# A minibinder against a Parcubacteria phosphohexomutase domain

The target was an alpha-D-phosphohexomutase alpha/beta/alpha domain-containing protein from the Parcubacteria group.

Target sequence, possibly a single domain of the protein: MKMNPSIFKTYDIRGIYPEEVNEEAIFEISKALGRYFGGGEILVARDGRLSSPQLYRAAIRGLLASREHSQKNRIIKLGIATTPMFYFLVGKLRAEGGIMITASHNPKNYNGLKAMGRGVKFINGKLMLKIVKKSKQ

Starting minibinder, 84 residues: GLTKKDQKDYKKEVEKIMEKYIKDILDDEDVYEKLLEELDDVFEKFLSKFDNGNKKVIKKLSKIQFNVYEEYLKEYYGISSFFQ

Predicted structure:
Amino acid sequence: MKMNPSIFKTYDIRGIYPEEVNEEAIFEISKALGRYFGGGEILVARDGRLSSPQLYRAAIRGLLASREHSQKNRIIKLGIATTPMFYFLVGKLRAEGGIMITASHNPKNYNGLKAMGRGVKFINGKLMLKIVKKSKQ
Amino acid sequence: GLTKKDQKDYKKEVEKIMEKYIKDILDDEDVYEKLLEELDDVFEKFLSKFDNGNKKVIKKLSKIQFNVYEEYLKEYYGISSFFQ
Repeated sequence: MKMNPSIFKTYDIRGIYPEEVNEEAIFEISKALGRYFGGGEILVARDGRLSSPQLYRAAIRGLLASREHSQKNRIIKLGIATTPMFYFLVGKLRAEGGIMITASHNPKNYNGLKAMGRGVKFINGKLMLKIVKKSKQ
Repeated sequence: GLTKKDQKDYKKEVEKIMEKYIKDILDDEDVYEKLLEELDDVFEKFLSKFDNGNKKVIKKLSKIQFNVYEEYLKEYYGISSFFQ
């Protein structure tokens, strides 16, 4: 595995940008999550951190790359939102999944990724690591 | 779990934050980002009283914040938008 496994935390992905959490990592994680979600609507949001715009774009690219020929996801770009707005909208819109680029209260040189599945089901760090490993083989 | 008093206190804090920033959020991107930061901070503040994985608390706090945010957009700008 090319990613540092320490970024897979109890509840989410977090690490120092760009050494631990970067565009390549977010792309690969988002591609794996897209395969895990399958088709349907997938919400993508970010916070206002300096590194968030490029990680947000990487997440979208990963979801696009996850499309199989017979399955298409529909990416709903929320842009900048709060974490609770993201959580609520995944439920309200009955999305198949969601990705939020954020490190919440961590130092400004950190970033991360929170993931949610259908029915507002939280996808913690252990499950994300498992999803990433399965997606590669 | 999250009491009715907790919910009222949280709603009041979200409202105070909205009052502080609502007039300037369309004209000043920095103000909009400050609004979102403070809304995230108050969410984390109230969530910290519980297990961070507490699904019911997260859902309730998230609904309250979203509803207050939408009320202020409607009252101040006459719009309702999830995707701006």

All structures and binding effects described here came from computation, not measurement.

## Helix 3, the tail and the helix 2 flank

The first mutant was S62F/K63Y. In the starting design, which served as the current lead, Ser62 of helix 3 hydrogen-bonded to the backbone of target Pro84 and lay against Pro84 and Phe88; binder Lys63 also touched Phe88. The variant's predicted affinity for the target decreased sharply, and no reliable bound arrangement emerged. Phenylalanine could not supply the serine's hydrogen bond and probably crowded the site, although the tyrosine may have contributed.

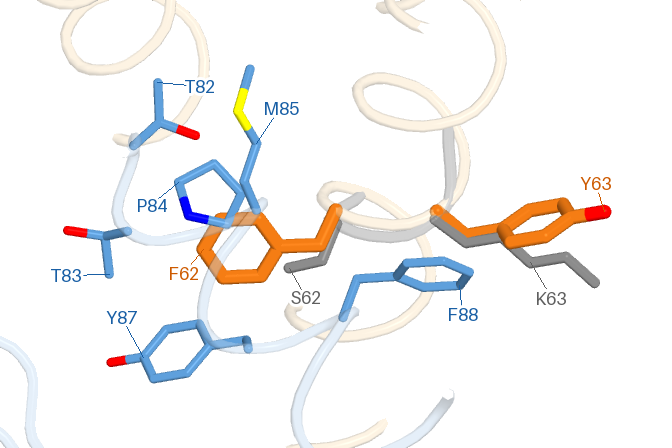
S62F/K63Y overlaid on the lead's pose near target Pro84, Tyr87 and Phe88, with old side chains in gray, new ones in orange and target residues in blue. Throughout, dashed lines are the polar contacts of just the one model drawn; some don't hold up in repeat predictions, and the text doesn't count them.

S62P/F83M replaced the same serine along with Phe83, which reached from the binder's C-terminal tail to target Leu93. The predicted consequence was weakened binding. Pro62 fitted against target Pro84, Tyr87 and Phe88 without a hydrogen bond, Met83 found no lasting partner, and binder Asp51 lost its hydrogen bond to target Tyr11. Proline's lack of a hydroxyl and its tendency to distort helices were plausible causes.

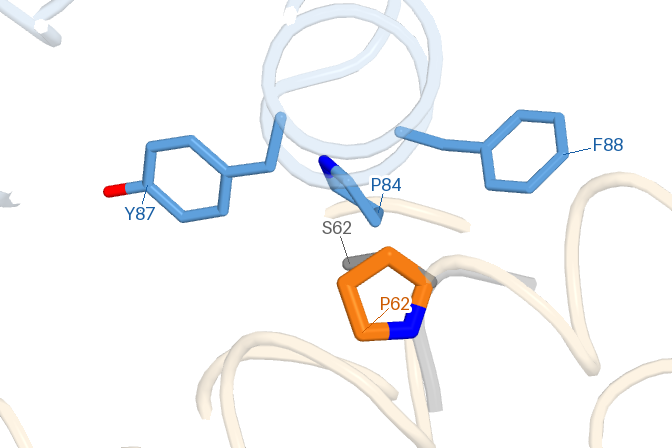
S62P beside target Pro84, Tyr87 and Phe88.

Y32W/Q84N changed Tyr32 of helix 2, which rested on target Ile80, and the binder's terminal Gln84, which had no stable contact. The computed verdict was worse binding. Trp32 still met Ile80, but binder Leu36 lost touch with target Ile80 and Ala81, suggesting that the larger ring disturbed packing one helical turn away.

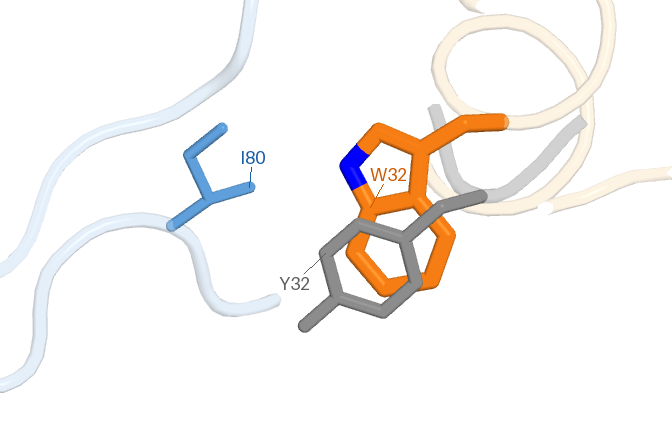
Y32W beside target Ile80.

F43D/F82E exchanged two binder rings for acids: Phe43 had contacted target Pro84 and Tyr87, and Phe82 target Leu89 and Lys92. Applied to the current lead, the pair yielded a far looser predicted binder, with no dependable placement on the target. Carboxylates are costly to remove from water, so either could have been a poor match for these largely nonpolar contacts.

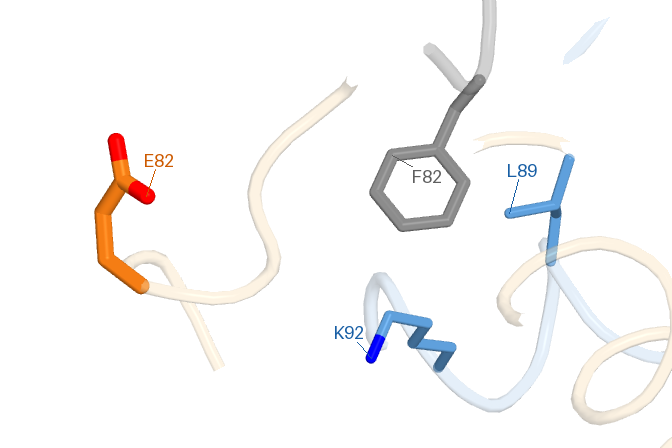
F82E overlaid on the lead's pose near target Leu89 and Lys92.

K63F/Q84L put hydrophobic groups in place of binder Lys63, next to target Phe88, and the unengaged Gln84. Modelled affinity fell steeply. Phe63 still touched Phe88 and Leu84 remained free, so the contacts did not explain the loss.

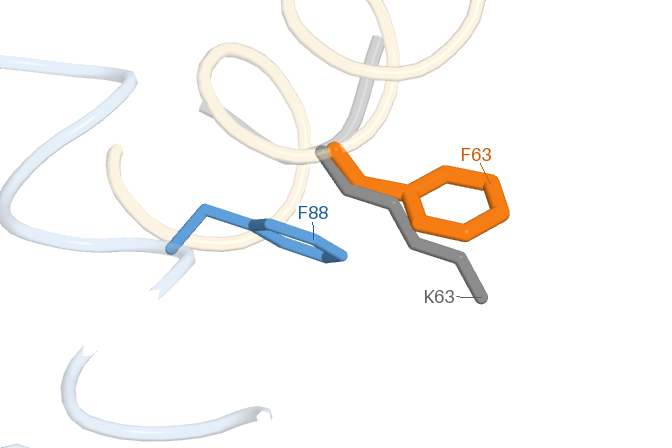
K63F beside target Phe88.

E44Q/K63I altered that lysine on target Phe88 again, together with binder Glu44, which grazed target Ser104. The result was greatly weakened binding in the prediction. Ile63 kept the Phe88 contact, and Gln44 settled against target His105. Tyrosine, phenylalanine and isoleucine at position 63 had now all accompanied large losses, hinting that a more hydrophobic group was unhelpful there, though none was tested alone.

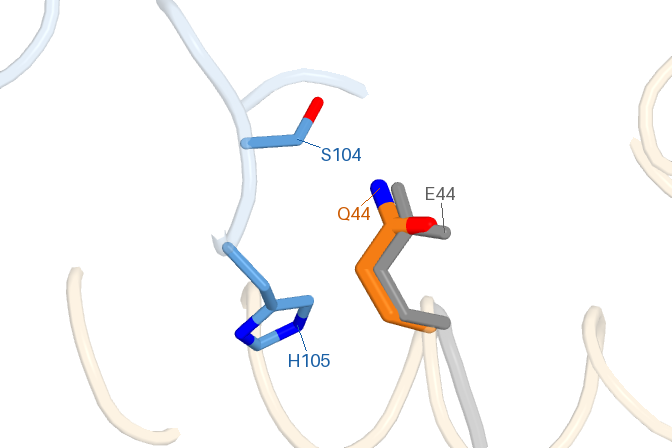
E44Q near target Ser104 and His105.

## The two helices along target Ile80 to Tyr87

N52K/I58E introduced charges at binder Asn52, a loop residue touching target Tyr11, and Ile58, which lay against target Tyr87 and Phe122. This mutant was predicted to be much worse and could not be positioned with confidence. An acid against two aromatic rings was a likely liability, but its effect could not be separated from that of the lysine.

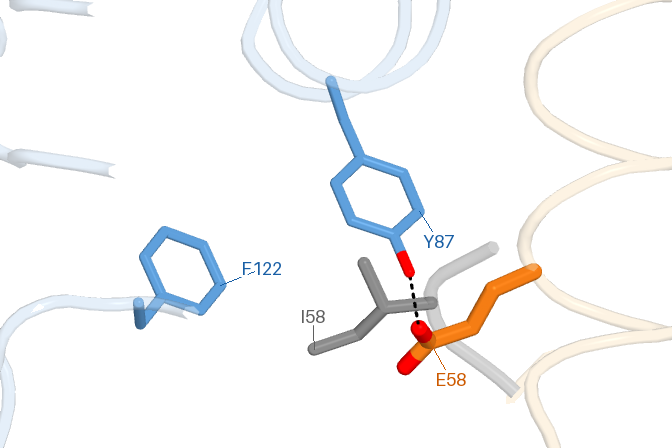
I58E with target Tyr87 and Phe122.

L36M/E44K replaced binder Leu36, which covered target Ile80, Ala81 and Thr82, and Glu44, at the fringe of target Ser104. These substitutions gave a binder expected to hold far more loosely. Met36 kept the leucine's contacts and added target Met85, while Lys44 met target His105. Binder Tyr32 gained a hydrogen bond to the Ile80 backbone and Glu33 reached target Gly48, but Asp51 lost its bond to target Tyr11. The added contacts were apparently outweighed, perhaps by the loss of the acid at position 44.

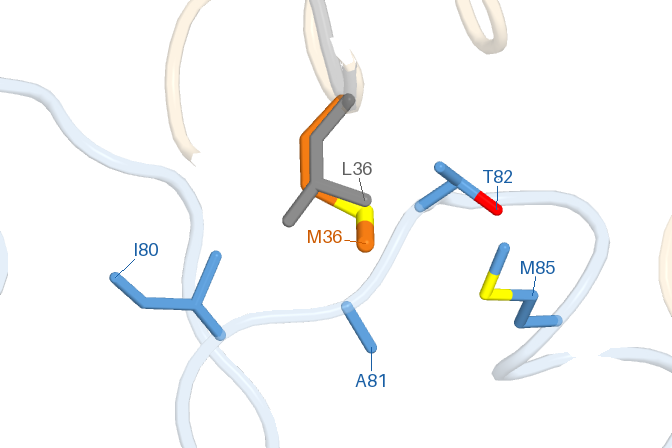
L36M beside target Ile80, Ala81, Thr82 and Met85.

E33D/L39R shortened binder Glu33, which brushed target Gly48 and Ile80, and replaced Leu39, which sat on target Thr82. Computed affinity decreased greatly, and no convincing complex formed. A long, charged arginine was probably hard to accommodate in the leucine's place, although the shorter acid could also have mattered.

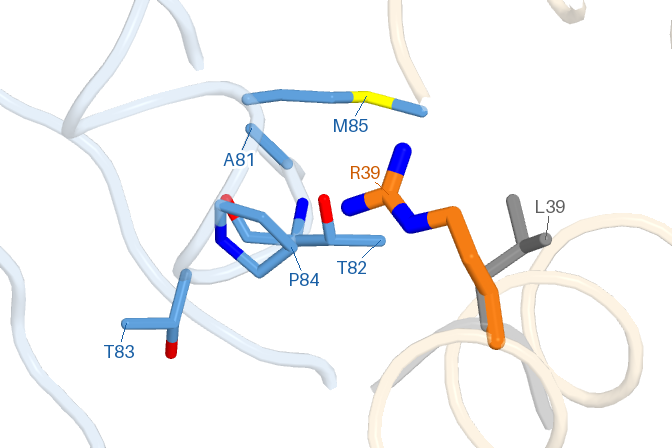
L39R overlaid on the lead's pose near target Ala81 through Met85.

F43W/S62W placed tryptophans at two binder positions that shared target Pro84: Phe43, which also touched Tyr87, and Ser62, which bonded to the proline's backbone and touched Phe88. The modelled consequence was severely weakened binding, without a well-defined pose. Two bulky indoles around the same proline probably kept the helices from seating.

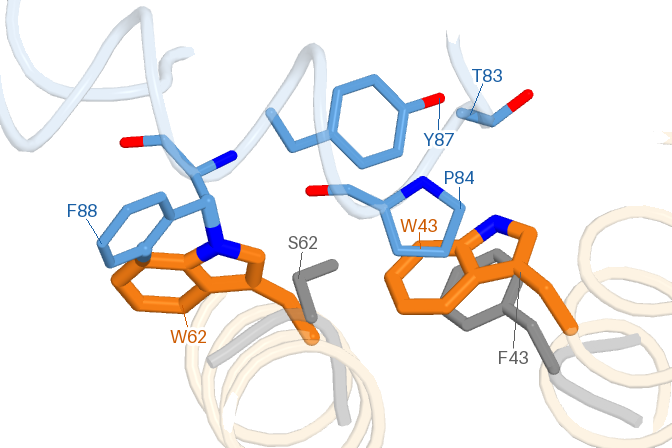
F43W/S62W with target Thr83, Pro84, Tyr87 and Phe88.

S62L/Q84V substituted leucine for the serine at target Pro84 and Phe88, and valine for the binder's free terminal glutamine. The prediction came out far worse, with the binding mode unresolved. Phenylalanine, tryptophan and leucine at position 62 had each coincided with an uncertain pose, whereas compact proline had allowed docking with a smaller loss. This pattern suggested a site with little room and a useful hydrogen bond.

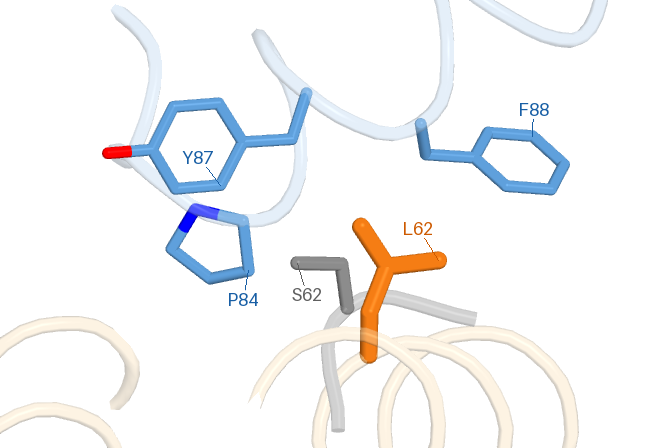
S62L with target Pro84, Tyr87 and Phe88.

L36Y/Q65L changed binder Leu36, on target Ile80 through Thr82, and Gln65, which hydrogen-bonded to Thr82 and touched target Pro84. Together they yielded a looser binder in the model. Tyr36 retained the old contacts and reached target Met85; Leu65 touched Pro84 and Met85 but could not bond to Thr82. The missing polar interaction may have cost more than the extra packing returned.

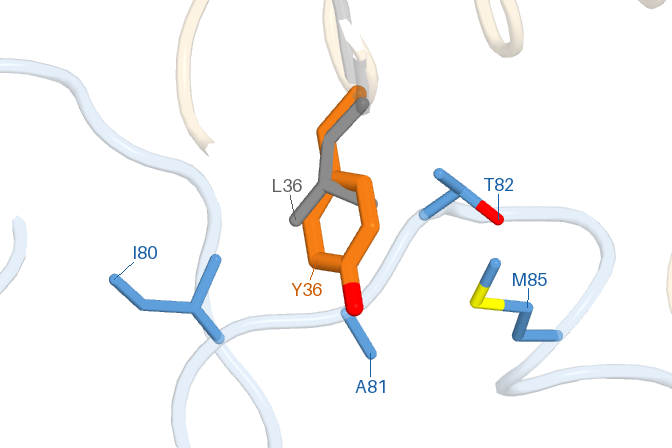
L36Y beside target Ile80, Ala81, Thr82 and Met85.

E33N/E44K removed two peripheral binder acids, Glu33 near target Gly48 and Ile80, and Glu44 near target Ser104. Predicted affinity dropped markedly. Asn33 only skimmed Gly48, as Lys44 did target His105. Binder Phe66 gained target Met85, and Asp51 again lost its bond to target Tyr11. Every mutant lacking Glu44 had fared much worse, so its negative charge may have been useful despite its marginal contact.

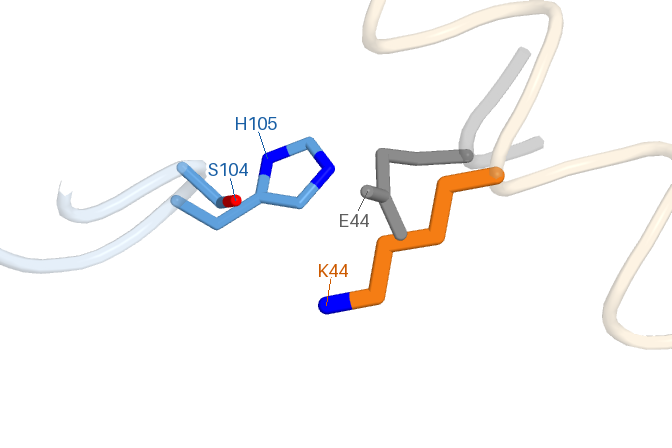
E44K near target Ser104 and His105.

L39V/Q65R altered two binder residues that met target Thr82, Leu39 by packing and Gln65 by a hydrogen bond. The computed effect was much weaker binding, and no trustworthy pose was found. Valine may have been too short to fill the leucine's space, or arginine too long to reproduce the glutamine's geometry.

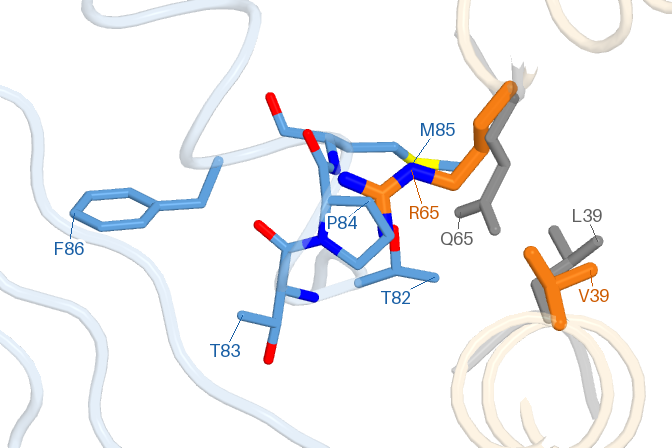
L39V/Q65R overlaid on the lead's pose near target Thr82 through Phe86.

D40L/F66W replaced binder Asp40, which touched target Thr82 and hydrogen-bonded to the Thr83 backbone, and Phe66, which rested on target Phe88 and Leu89. The modelled verdict was far worse, with no secure docking arrangement. Leucine could not accept the backbone hydrogen bond, and tryptophan may have overfilled the phenylalanine's site; either could have accounted for the loss.

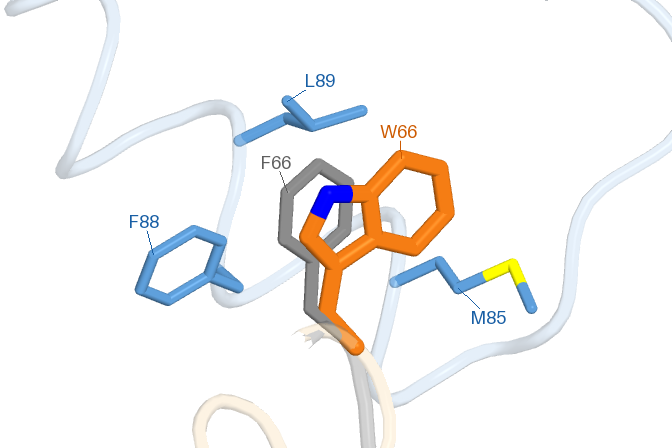
F66W overlaid on the lead's pose near target Met85, Phe88 and Leu89.

## The margins at target Leu93, Phe88 and Ile80

F83M/Q84N was confined to the binder's tail, where Phe83 touched target Leu93 and Gln84 had no regular partner. It yielded a binder predicted to be about equivalent to the current lead, still the starting design, and was not carried forward. Met83 lay against target Leu89, while Asn84 stayed free. This tolerance pointed indirectly to S62P and Y32W as the likelier causes of the earlier losses involving these tail substitutions.

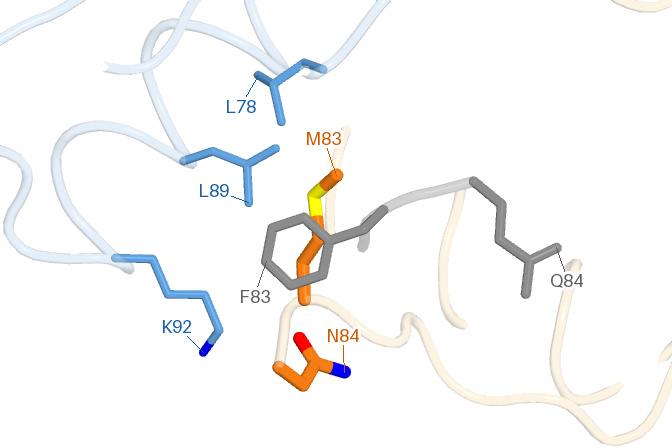
F83M/Q84N near target Leu78, Leu89 and Lys92, with the earlier binder overlaid on the new pose.

E33H/K63E replaced binder Glu33, in light contact with target Gly48 and Ile80, and reversed the charge of Lys63 on target Phe88. The variant's predicted affinity increased, and it became the current lead. His33 packed against Ile80 and Glu63 kept the Phe88 contact, although binder Leu36 released target Ala81 and Asp51 lost its bond to target Tyr11. The histidine ring may have offered Ile80 a better surface, and an acid at position 63 may have suited this lysine-rich target. Neither substitution could be credited alone.

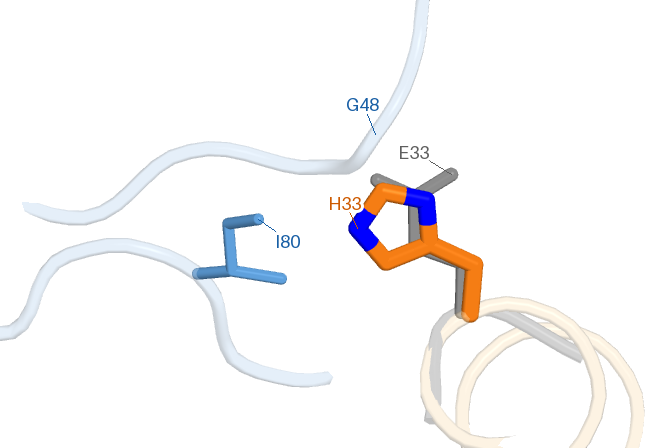
E33H near target Gly48 and Ile80.

Y32L/L36F was made on this new lead, in which binder Tyr32 only grazed target Ile80 and Leu36 touched Ile80 and Thr82. The predicted consequence was strengthened binding, and both substitutions were kept. Leu32 made no persistent contact, but Phe36 spanned target Ile80, Ala81, Thr82 and Met85, and binder His33 gained target Gly48. Methionine and tyrosine at position 36 had reached the same residues in mutants that fared worse, so reach alone was not the explanation. A smaller neighbour at position 32 may have let the ring settle, or the earlier partner substitutions may have masked a benefit.

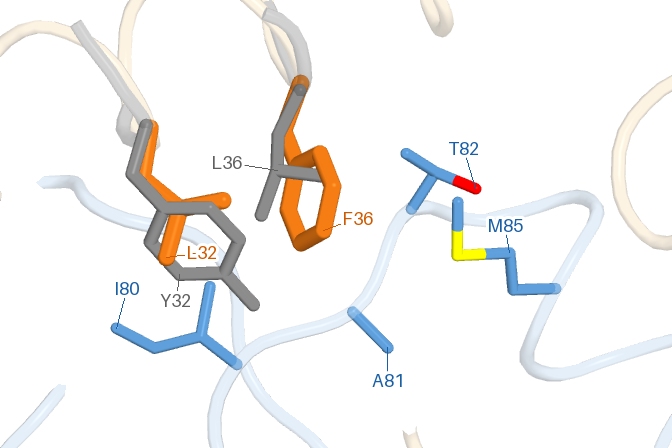
Y32L/L36F beside target Ile80, Ala81, Thr82 and Met85.

## The interface as a whole

The best design carried Y32L/E33H/L36F/K63E and was predicted to bind far better than the starting design, with a confidently modelled interface.

Final sequence: GLTKKDQKDYKKEVEKIMEKYIKDILDDEDVLHKLFEELDDVFEKFLSKFDNGNKKVIKKLSEIQFNVYEEYLKEYYGISSFFQ

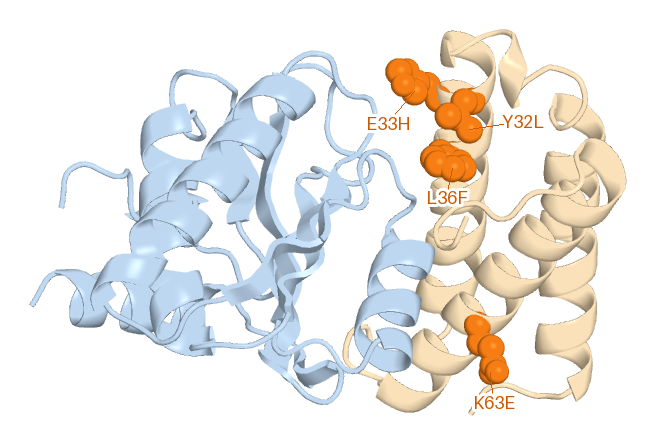
The final complex, with the target in pale blue, the binder in pale orange and the side chains that differ from the start as orange spheres.

The predictions favored a binder that covered the target from Ile80 to Leu89 with nonpolar side chains set around hydrogen bonds. Those bonds ran from binder Asp40 to the backbone of target Thr83, from Ser62 to the backbone of target Pro84, and from Gln65 to target Thr82. Around them, the preferred binder residues were aliphatic at Leu39 and Ile58 and aromatic at Phe43, Phe66 and Phe82. Binder Tyr69 on target Met85, and Asp41, which bonded to target His105 in the final complex, were never varied.

Near target Gly48 and Ile80, the favored combination was Leu32, His33 and Phe36. Glutamate was preferred at binder positions 44 and 63, while the last two tail residues tolerated conservative change and the bond from Asp51 to target Tyr11 appeared dispensable.

Because substitutions always came in pairs, these preferences remained inferences about individual positions. The predictions argued against bulk or proline at binder position 62, charges in place of the hydrophobic contacts, nonpolar replacements for Asp40 or Gln65, tryptophan in place of the smaller rings tested, and large hydrophobic groups at position 63. Additional contacts alone were no assurance of tighter predicted binding.